Our target is a ParB-like nuclease domain-containing protein from Flavobacteriaceae, possibly just one domain of it. The site we are looking at combines strands, loops and parts of helices, and it offers a mixture of nonpolar, polar and charged side chains.

Here is the target sequence: MQEIDLPTVQKLLNSNELELTSTQKALCLPILQRIYKKMKLGIQFDGVKVKNSRIVDGHHRYICAQLAGVKIEYMEWEIAKGTPDHEWSKMNIVEEDYEDSDQIKEHHKRDAEINGVDESIFKDL

And here is the starting design, a minibinder of 78 residues: NERLERLKAAVRDISSPENVEILKRYIEAQAGLFDVKELKLINRNGDTFVFKVRLESGKVYAVTIELEPDSVIVTRLH

Backbone model:
Amino acid sequence: MQEIDLPTVQKLLNSNELELTSTQKALCLPILQRIYKKMKLGIQFDGVKVKNSRIVDGHHRYICAQLAGVKIEYMEWEIAKGTPDHEWSKMNIVEEDYEDSDQIKEHHKRDAEINGVDESIFKDL
Amino acid sequence: NERLERLKAAVRDISSPENVEILKRYIEAQAGLFDVKELKLINRNGDTFVFKVRLESGKVYAVTIELEPDSVIVTRLH
């Protein structure tokens, strides 16, 4: 499976194809890569939490759904006053993986449990 | 204004233990995190900083910190 790379992510962020807008200024490339691979394996994720077309929670899975060409649900949510808007084209893409092995294992276990699959499906992630 | 500038200085330079403590307390209050053990700068673009935040529990988060003329804005990545 080909891994998504920085140029591919940046191309999407510079496009006019994104319906929702961001309320955060950074994305983590290794996290995007893991979620993308899970989506290509057919793993379903929680819906993106949205208010007035602004993402409250779920930036990584939103972007990955676009890259993978899969459907993701939107959930109506509330947004704190003063929450900033950020342009996708000015997003800081962090290449350092801040999640450690224990957190990655925890995500694998939770994602597998919710989807009714054995977490061994994520062996090569 | 002096307190704000001291906070901005702490964001810009976490090699100082005093600055680390200032930044830890601000992140805890603004991001709703508790018992921050370690901070590491993992990305910077101008006056936008991304910090890895490790809690005493071992859990790790990332926060963005934006330095504005009249504020310091902390956002936890989700």

The binder meets the target mainly through its strands. Its first strand lies against target N92, V94, E96 and Y98, its middle strands reach target K25, Y98, D100 and Q103, and its tail rests by target Q24, A26 and D57. Every structure and outcome you will meet reflects a computer prediction of the interface, with nothing measured at the bench. Each trial makes replacements in the best design so far, which we call the template.

## Trial 1: Positions 66, 76 and 77

We begin with E66→K, R76→K and L77→I, and the result is a large predicted loss. In the template, E66 hydrogen-bonds to target H86, R76 grazes target Q24, and L77 rests on target Q24 and A26. The variant cannot be placed reliably on the target, so we cannot tell whether the charge reversal or the milder replacements are responsible.

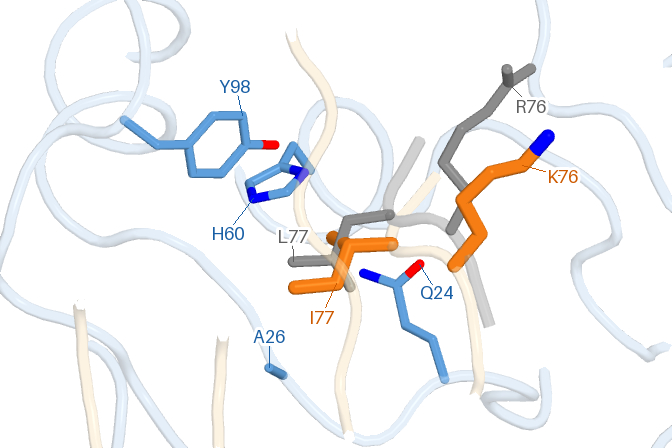
Binder L77→I and R76→K near target Q24, A26, H60 and Y98, with old side chains gray, new ones orange and target residues blue. Here and below, any dashes link polar atoms that lie close in one sampled model; the text follows the consensus of the predictions, so the two can differ.

## Trial 2: Positions 48 and 50

With T48→W and V50→I, predicted affinity falls sharply. The tryptophan keeps the threonine's contact with target K25 and adds target A26 and N92, while position 50 stays on target V94. But binder I42 leaves that valine, and binder N45 and E66 lose their hydrogen bonds. The added bulk may disturb its neighbours.

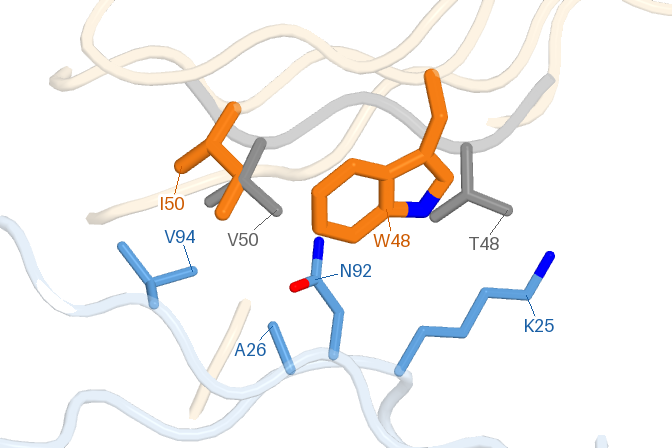
Binder T48→W and V50→I beside target K25, A26, N92 and V94.

## Trial 3: Positions 42 and 52

The pair I42→K and K52→L is predicted to be very harmful. Binder I42 normally lies across target V94, E96 and Y98, and binder K52 leans on the same tyrosine. No convincing arrangement emerges for the variant. A charge on this partly nonpolar patch could be costly, though either replacement may be the cause.

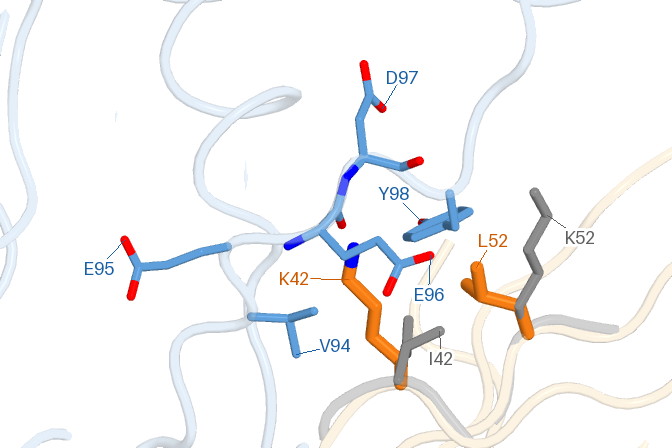
Binder I42→K and K52→L, laid onto the template's pose, near target V94 through Y98.

## Trial 4: Position 54

Now take R54→H alone, which brings a large predicted loss. The arginine forms a salt bridge with target D100, whereas the histidine finds no lasting partner. Binder K52 gains a hydrogen bond to the backbone of target D97, apparently too little to compensate. Histidine, shorter and mostly neutral, probably lacks the reach and charge for this job.

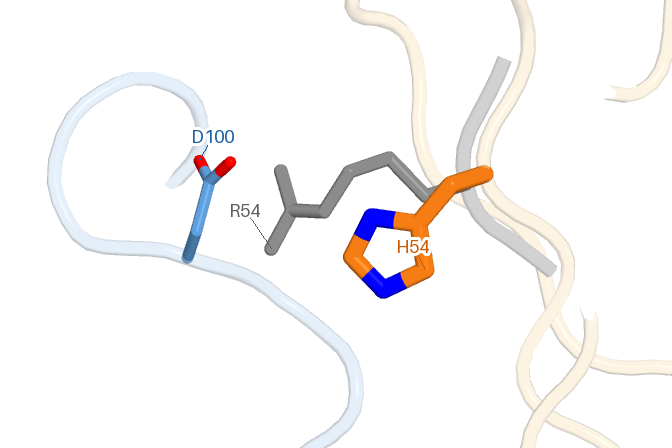
Binder R54→H opposite target D100.

## Trial 5: Positions 60, 66 and 77

Next come V60→S, E66→D and L77→Q, and predicted affinity drops steeply. Two nonpolar side chains, V60 on target Y98 and L77 on target Q24 and A26, become polar, while the acid that reaches target H86 gets shorter. Lost hydrophobic packing is a reasonable guess, but the variant's placement is too uncertain to check it.

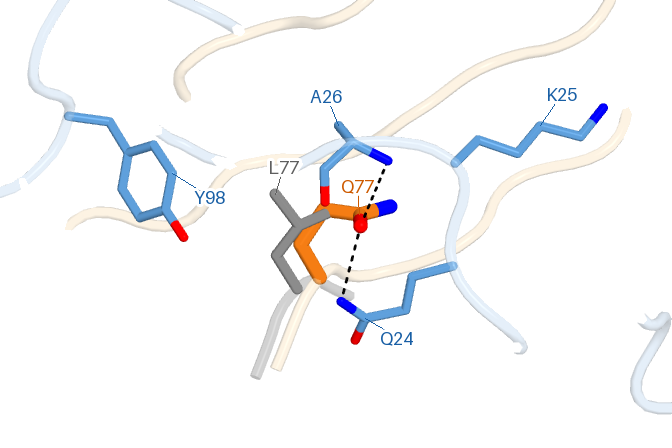
Binder L77→Q among target Q24, K25, A26 and Y98.

## Trial 6: Positions 34 and 42

Combining F34→K with I42→L gives a predicted loss. Loop position 34 has no stable hold on the target before or after, and L42 touches target V94, E96 and Y98 just as the isoleucine does. Binder E66 loses its hydrogen bond to target H86, but the contacts offer no clear explanation.

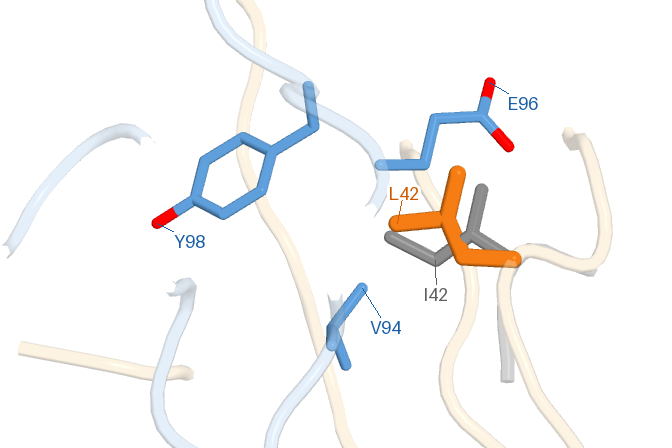
Binder I42→L against target V94, E96 and Y98.

## Trial 7: Positions 43 and 48

With N43→Y and T48→L, predicted affinity rises. The tyrosine preserves the asparagine's hydrogen bond to target N92 and its contact with target V94, and now also lies against that N92. The leucine, on the next strand, keeps target K25 and reaches N92 too. Fuller packing there plausibly outweighs the loss of binder E66's bond to target H86, though we cannot divide the credit. Both replacements enter the template.

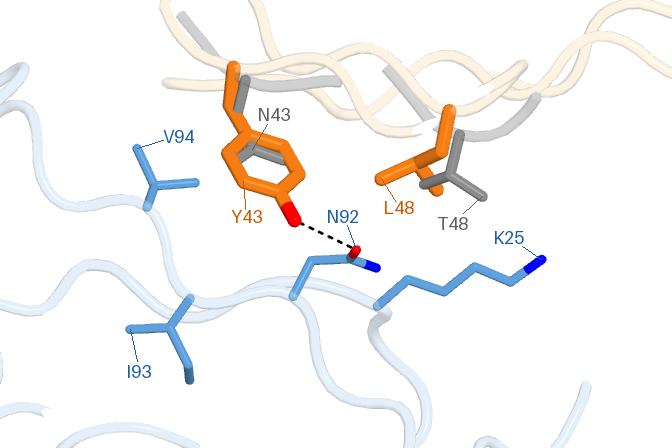
Binder N43→Y and T48→L beside target K25, N92, I93 and V94.

## Trial 8: Positions 50 and 52

Here we have V50→F and K52→W, for a large predicted loss. The phenylalanine extends from target V94 to A26 and Y98, and the tryptophan takes over the lysine's contact with that tyrosine. Meanwhile, binder I42 comes off target V94 and Y98, and binder R54 loses its salt bridge. The big rings seem to displace useful contacts as they make their own.

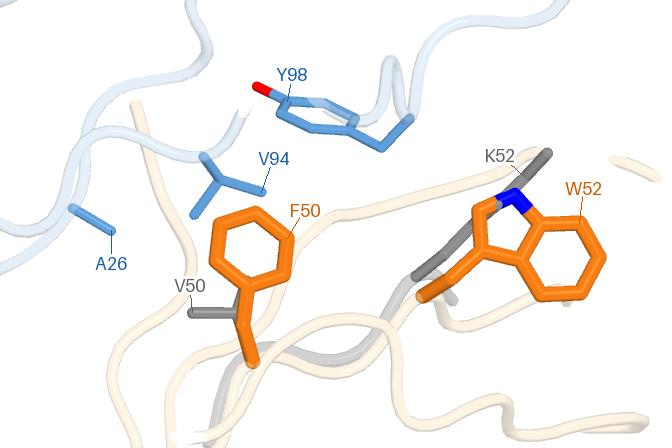
Binder V50→F and K52→W with target A26, V94 and Y98.

## Trial 9: Position 42

On its own, I42→V is predicted to be harmless, leaving things about level. The smaller valine keeps target E96 and Y98 but no longer reaches target V94, which suggests that this one contact is dispensable. Elsewhere, binder L77 meets target Y98 as binder V60 leaves it. The template keeps I42.

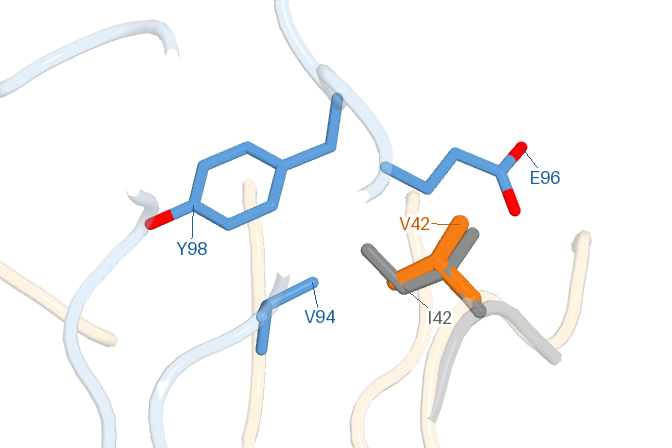
Binder I42→V near target V94, E96 and Y98.

## Trial 10: Position 78

At the binder's last residue, H78→R yields a predicted gain. Like the histidine, the arginine lies against target D57 and hydrogen-bonds through its backbone to target Q24. It adds backbone hydrogen bonds with target G58 and H59, and binder V60 settles against target Q103. A positive charge suits the nearby aspartate, but notice that the new bonds use the main chain, suggesting a better-seated tail. We carry R78 forward.

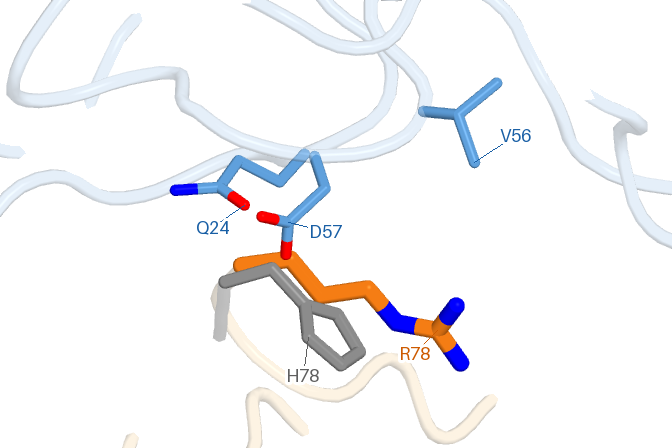
Binder H78→R beside target Q24, V56 and D57.

## Trial 11: Positions 60 and 62

Predicted affinity after V60→M and A62→I falls a long way. The isoleucine still touches target Y98, but the methionine gives up that ring and holds only target Q103. Binder K52 loses a hydrogen bond to the backbone of target Y98, and binder R78 loses one to target G58. Perhaps the third strand sits too close to accept larger side chains here.

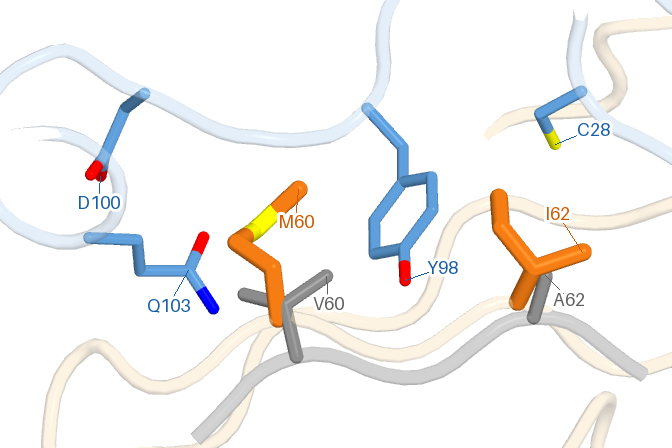
Binder V60→M and A62→I near target C28, Y98, D100 and Q103.

## Trial 12: Positions 52, 66 and 78

Together, K52→R, E66→D and R78→K are predicted to be severely harmful. In the template, K52 holds target Y98, E66 now forms a salt bridge with target K25, and R78 secures the tail. The variant has no dependable pose to inspect. Every charge is preserved, so side-chain length or shape presumably matters somewhere among them.

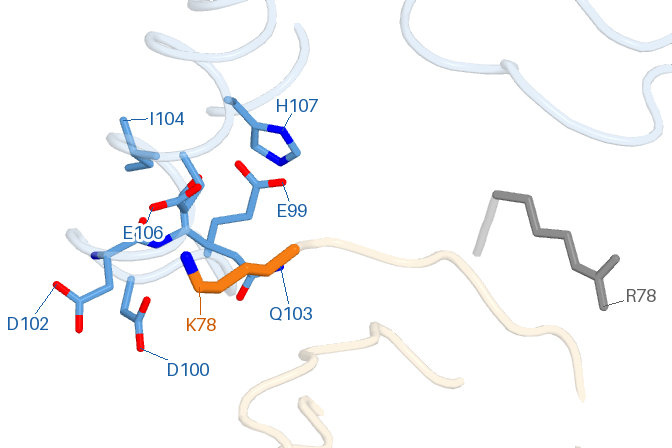
Binder R78→K, with the variant laid onto the template's pose and target E99, D100, Q103 and E106 among the residues drawn.

## Trial 13: Position 40

The replacement K40→Y leaves predicted affinity essentially unchanged. The lysine's salt bridge to target E96 disappears, and the tyrosine makes no consistent contact in return. Compare that with binder R54, and you see that salt bridges can apparently differ greatly in worth. K40 stays in the template.

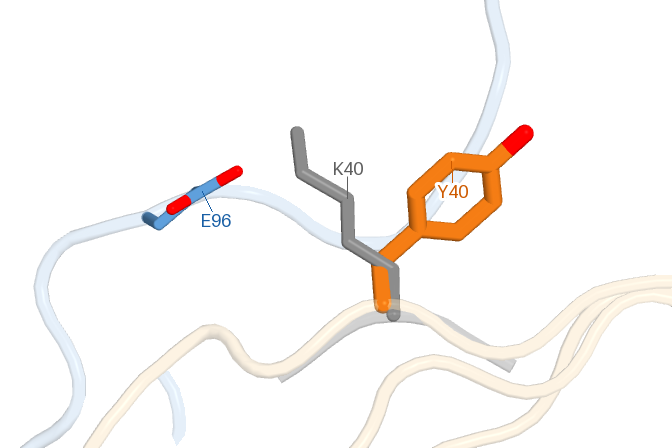
Binder K40→Y opposite target E96.

## Trial 14: Positions 52, 64 and 67

The set K52→R, T64→D and L67→I is predicted to be helpful. Where the threonine only brushes target A26, the aspartate lies against target K25 and hydrogen-bonds to its backbone. Binder R52 stays on target Y98 without the lysine's hydrogen bond, and position 67 remains out of contact. Binder T75 gains packing with target Q24, while binder V60 loses some with target Q103.

An acid that accepts a hydrogen bond beside a lysine is an attractive explanation, but no variant isolates it. All three replacements join the template.

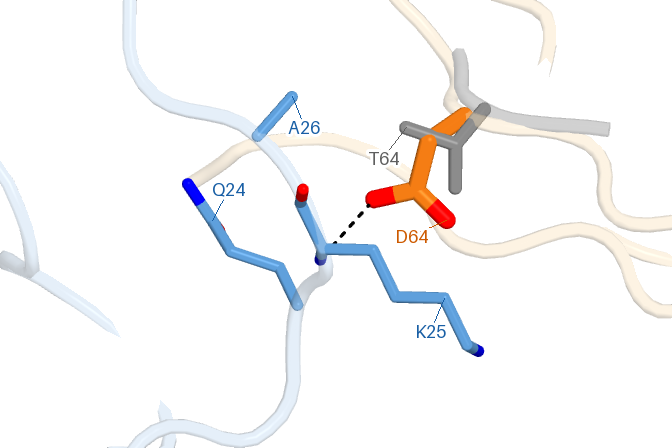
Binder T64→D beside target Q24, K25 and A26.

## Trial 15: Positions 43 and 78

Restoring two starting residues, Y43→N and R78→H, produces a large predicted loss. The asparagine still hydrogen-bonds to target N92 but lacks the ring's packing there, and binder N45 loses its own bond to that residue. The histidine trades the arginine's salt bridge with target D57 for a hydrogen bond and drops the backbone link to target G58. Both regions seem to loosen.

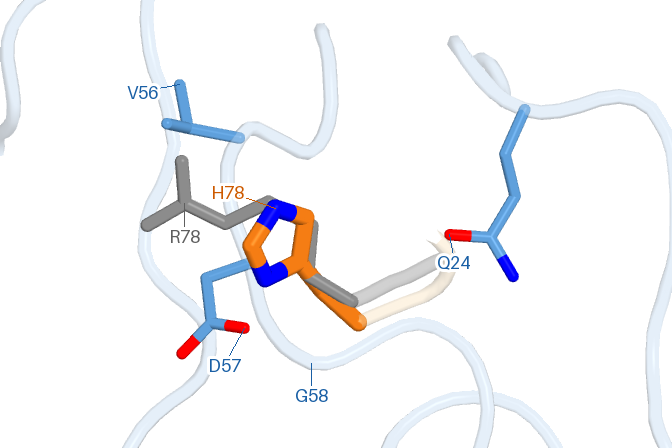
Binder R78→H near target Q24, V56, D57 and G58.

## Trial 16: Positions 40, 43 and 60

With K40→Y, Y43→N and V60→R, predicted affinity falls. The arginine leaves target Y98 and forms salt bridges with target D100, D102 and E106. However, binder R54 loses target D100, binder R52 loses target Y98, and binder I42 loses target V94. Position 40 gives up its bridge to target E96, while position 43 gains that glutamate but stops packing against target N92. The new bridges may come at the expense of more valuable contacts.

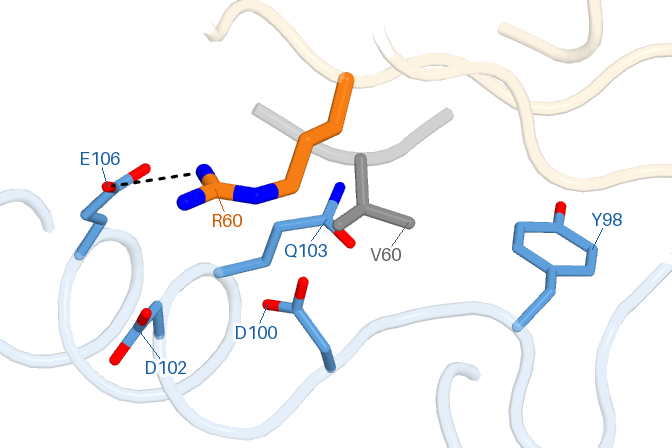
Binder V60→R among target Y98, D100, D102, Q103 and E106.

## Trial 17: Positions 60, 64 and 77

Now consider V60→L, D64→Y and L77→S, which are predicted to be very harmful. The binder shifts on the target. Position 60 moves off target Y98 to lie on D102 and Q103, and position 64 abandons target K25 for Q24 and Y98. The small serine only skims the surface, losing the leucine's packing with target Q24 and A26. Any of these could contribute.

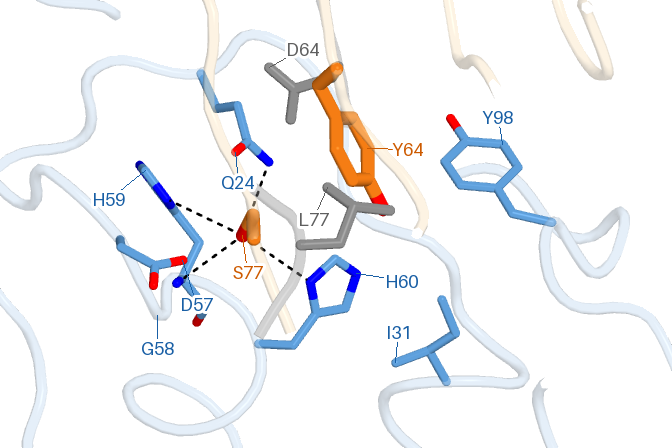
Binder D64→Y and L77→S, with the old binder laid onto the new pose, near target Q24, D57, G58, H60 and Y98.

## Trial 18: Position 62

The single replacement A62→L makes predicted affinity fall sharply. Both side chains touch target Y98, but with leucine present, the backbone of binder V60 loses its hydrogen bond to target Q103. The likely reading is that alanine fits a tight space and leucine pushes the strand away, which also agrees with the isoleucine in trial 11.

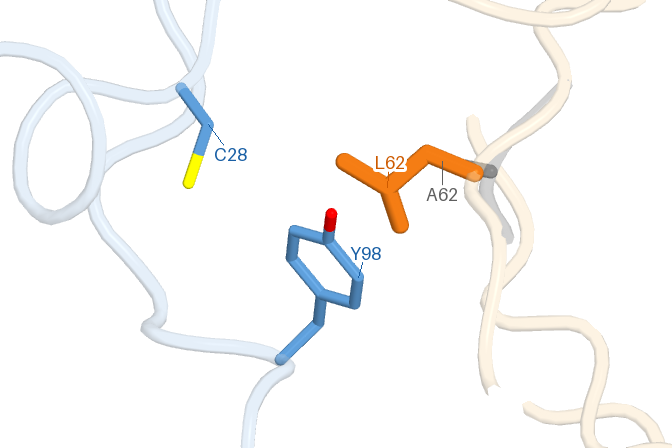
Binder A62→L beside target C28 and Y98.

## Trial 19: Positions 64, 66 and 77

From D64→L, E66→R and L77→E we get a large predicted loss. Both binder acids facing target K25 are removed, one becoming positive, and the leucine on target Q24 and A26 turns into an acid. The chemistry looks mismatched throughout, but without a trustworthy pose that remains an inference.

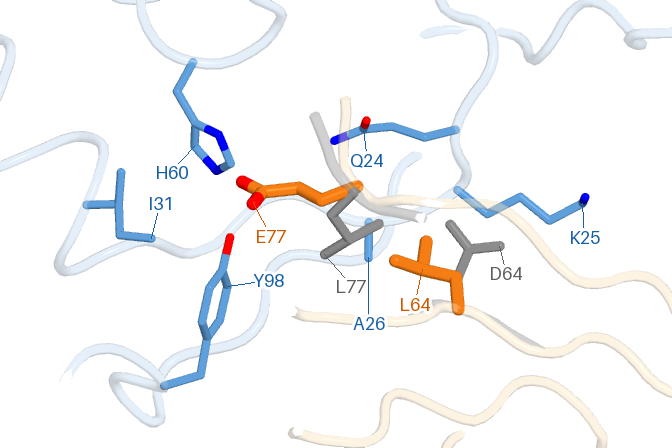
Binder L77→E and D64→L, laid onto the template's pose, near target Q24, K25, A26 and Y98.

## What this target wants

The best design is the template from trial 14. It carries N43→Y, T48→L, K52→R, T64→D, L67→I and H78→R, which together give a large predicted gain over the start and a confidently modelled interface.

Here is its sequence: NERLERLKAAVRDISSPENVEILKRYIEAQAGLFDVKELKLIYRNGDLFVFRVRLESGKVYAVDIEIEPDSVIVTRLR

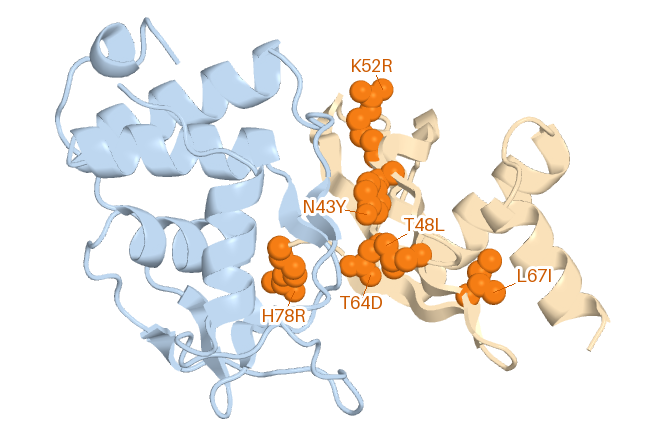
The whole final complex, with the target pale blue, the binder pale orange and side chains that differ from the start as orange spheres.

So what do the predictions favor? Around target N92 and V94, they favor broad packing that preserves hydrogen bonds, supplied by binder Y43 and L48 as a pair, with N45 alongside. Across target V94 and Y98, they favor modest nonpolar side chains on the binder: isoleucine or valine at 42, valine at 50 and 60, and especially the small alanine at 62. A long lysine or arginine at binder position 52 completes that surface.

Around this centre, they favor matching charges: binder R54 at target D100, binder D64 and E66 by target K25, and binder R78 at target D57, with its backbone bonded to target G58 and H59. They also favor keeping binder L77 against target Q24 and A26. The evidence for R54, A62 and R78 comes from single replacements, while that for D64, E66 and L77 comes only from combinations. The charge at binder position 40 appears optional.

Finally, the predictions argue against crowding the middle strands, stripping the acids beside target K25, or shortening the arginines at binder positions 54 and 78. They favor new contacts that leave the central packing and these anchors in place.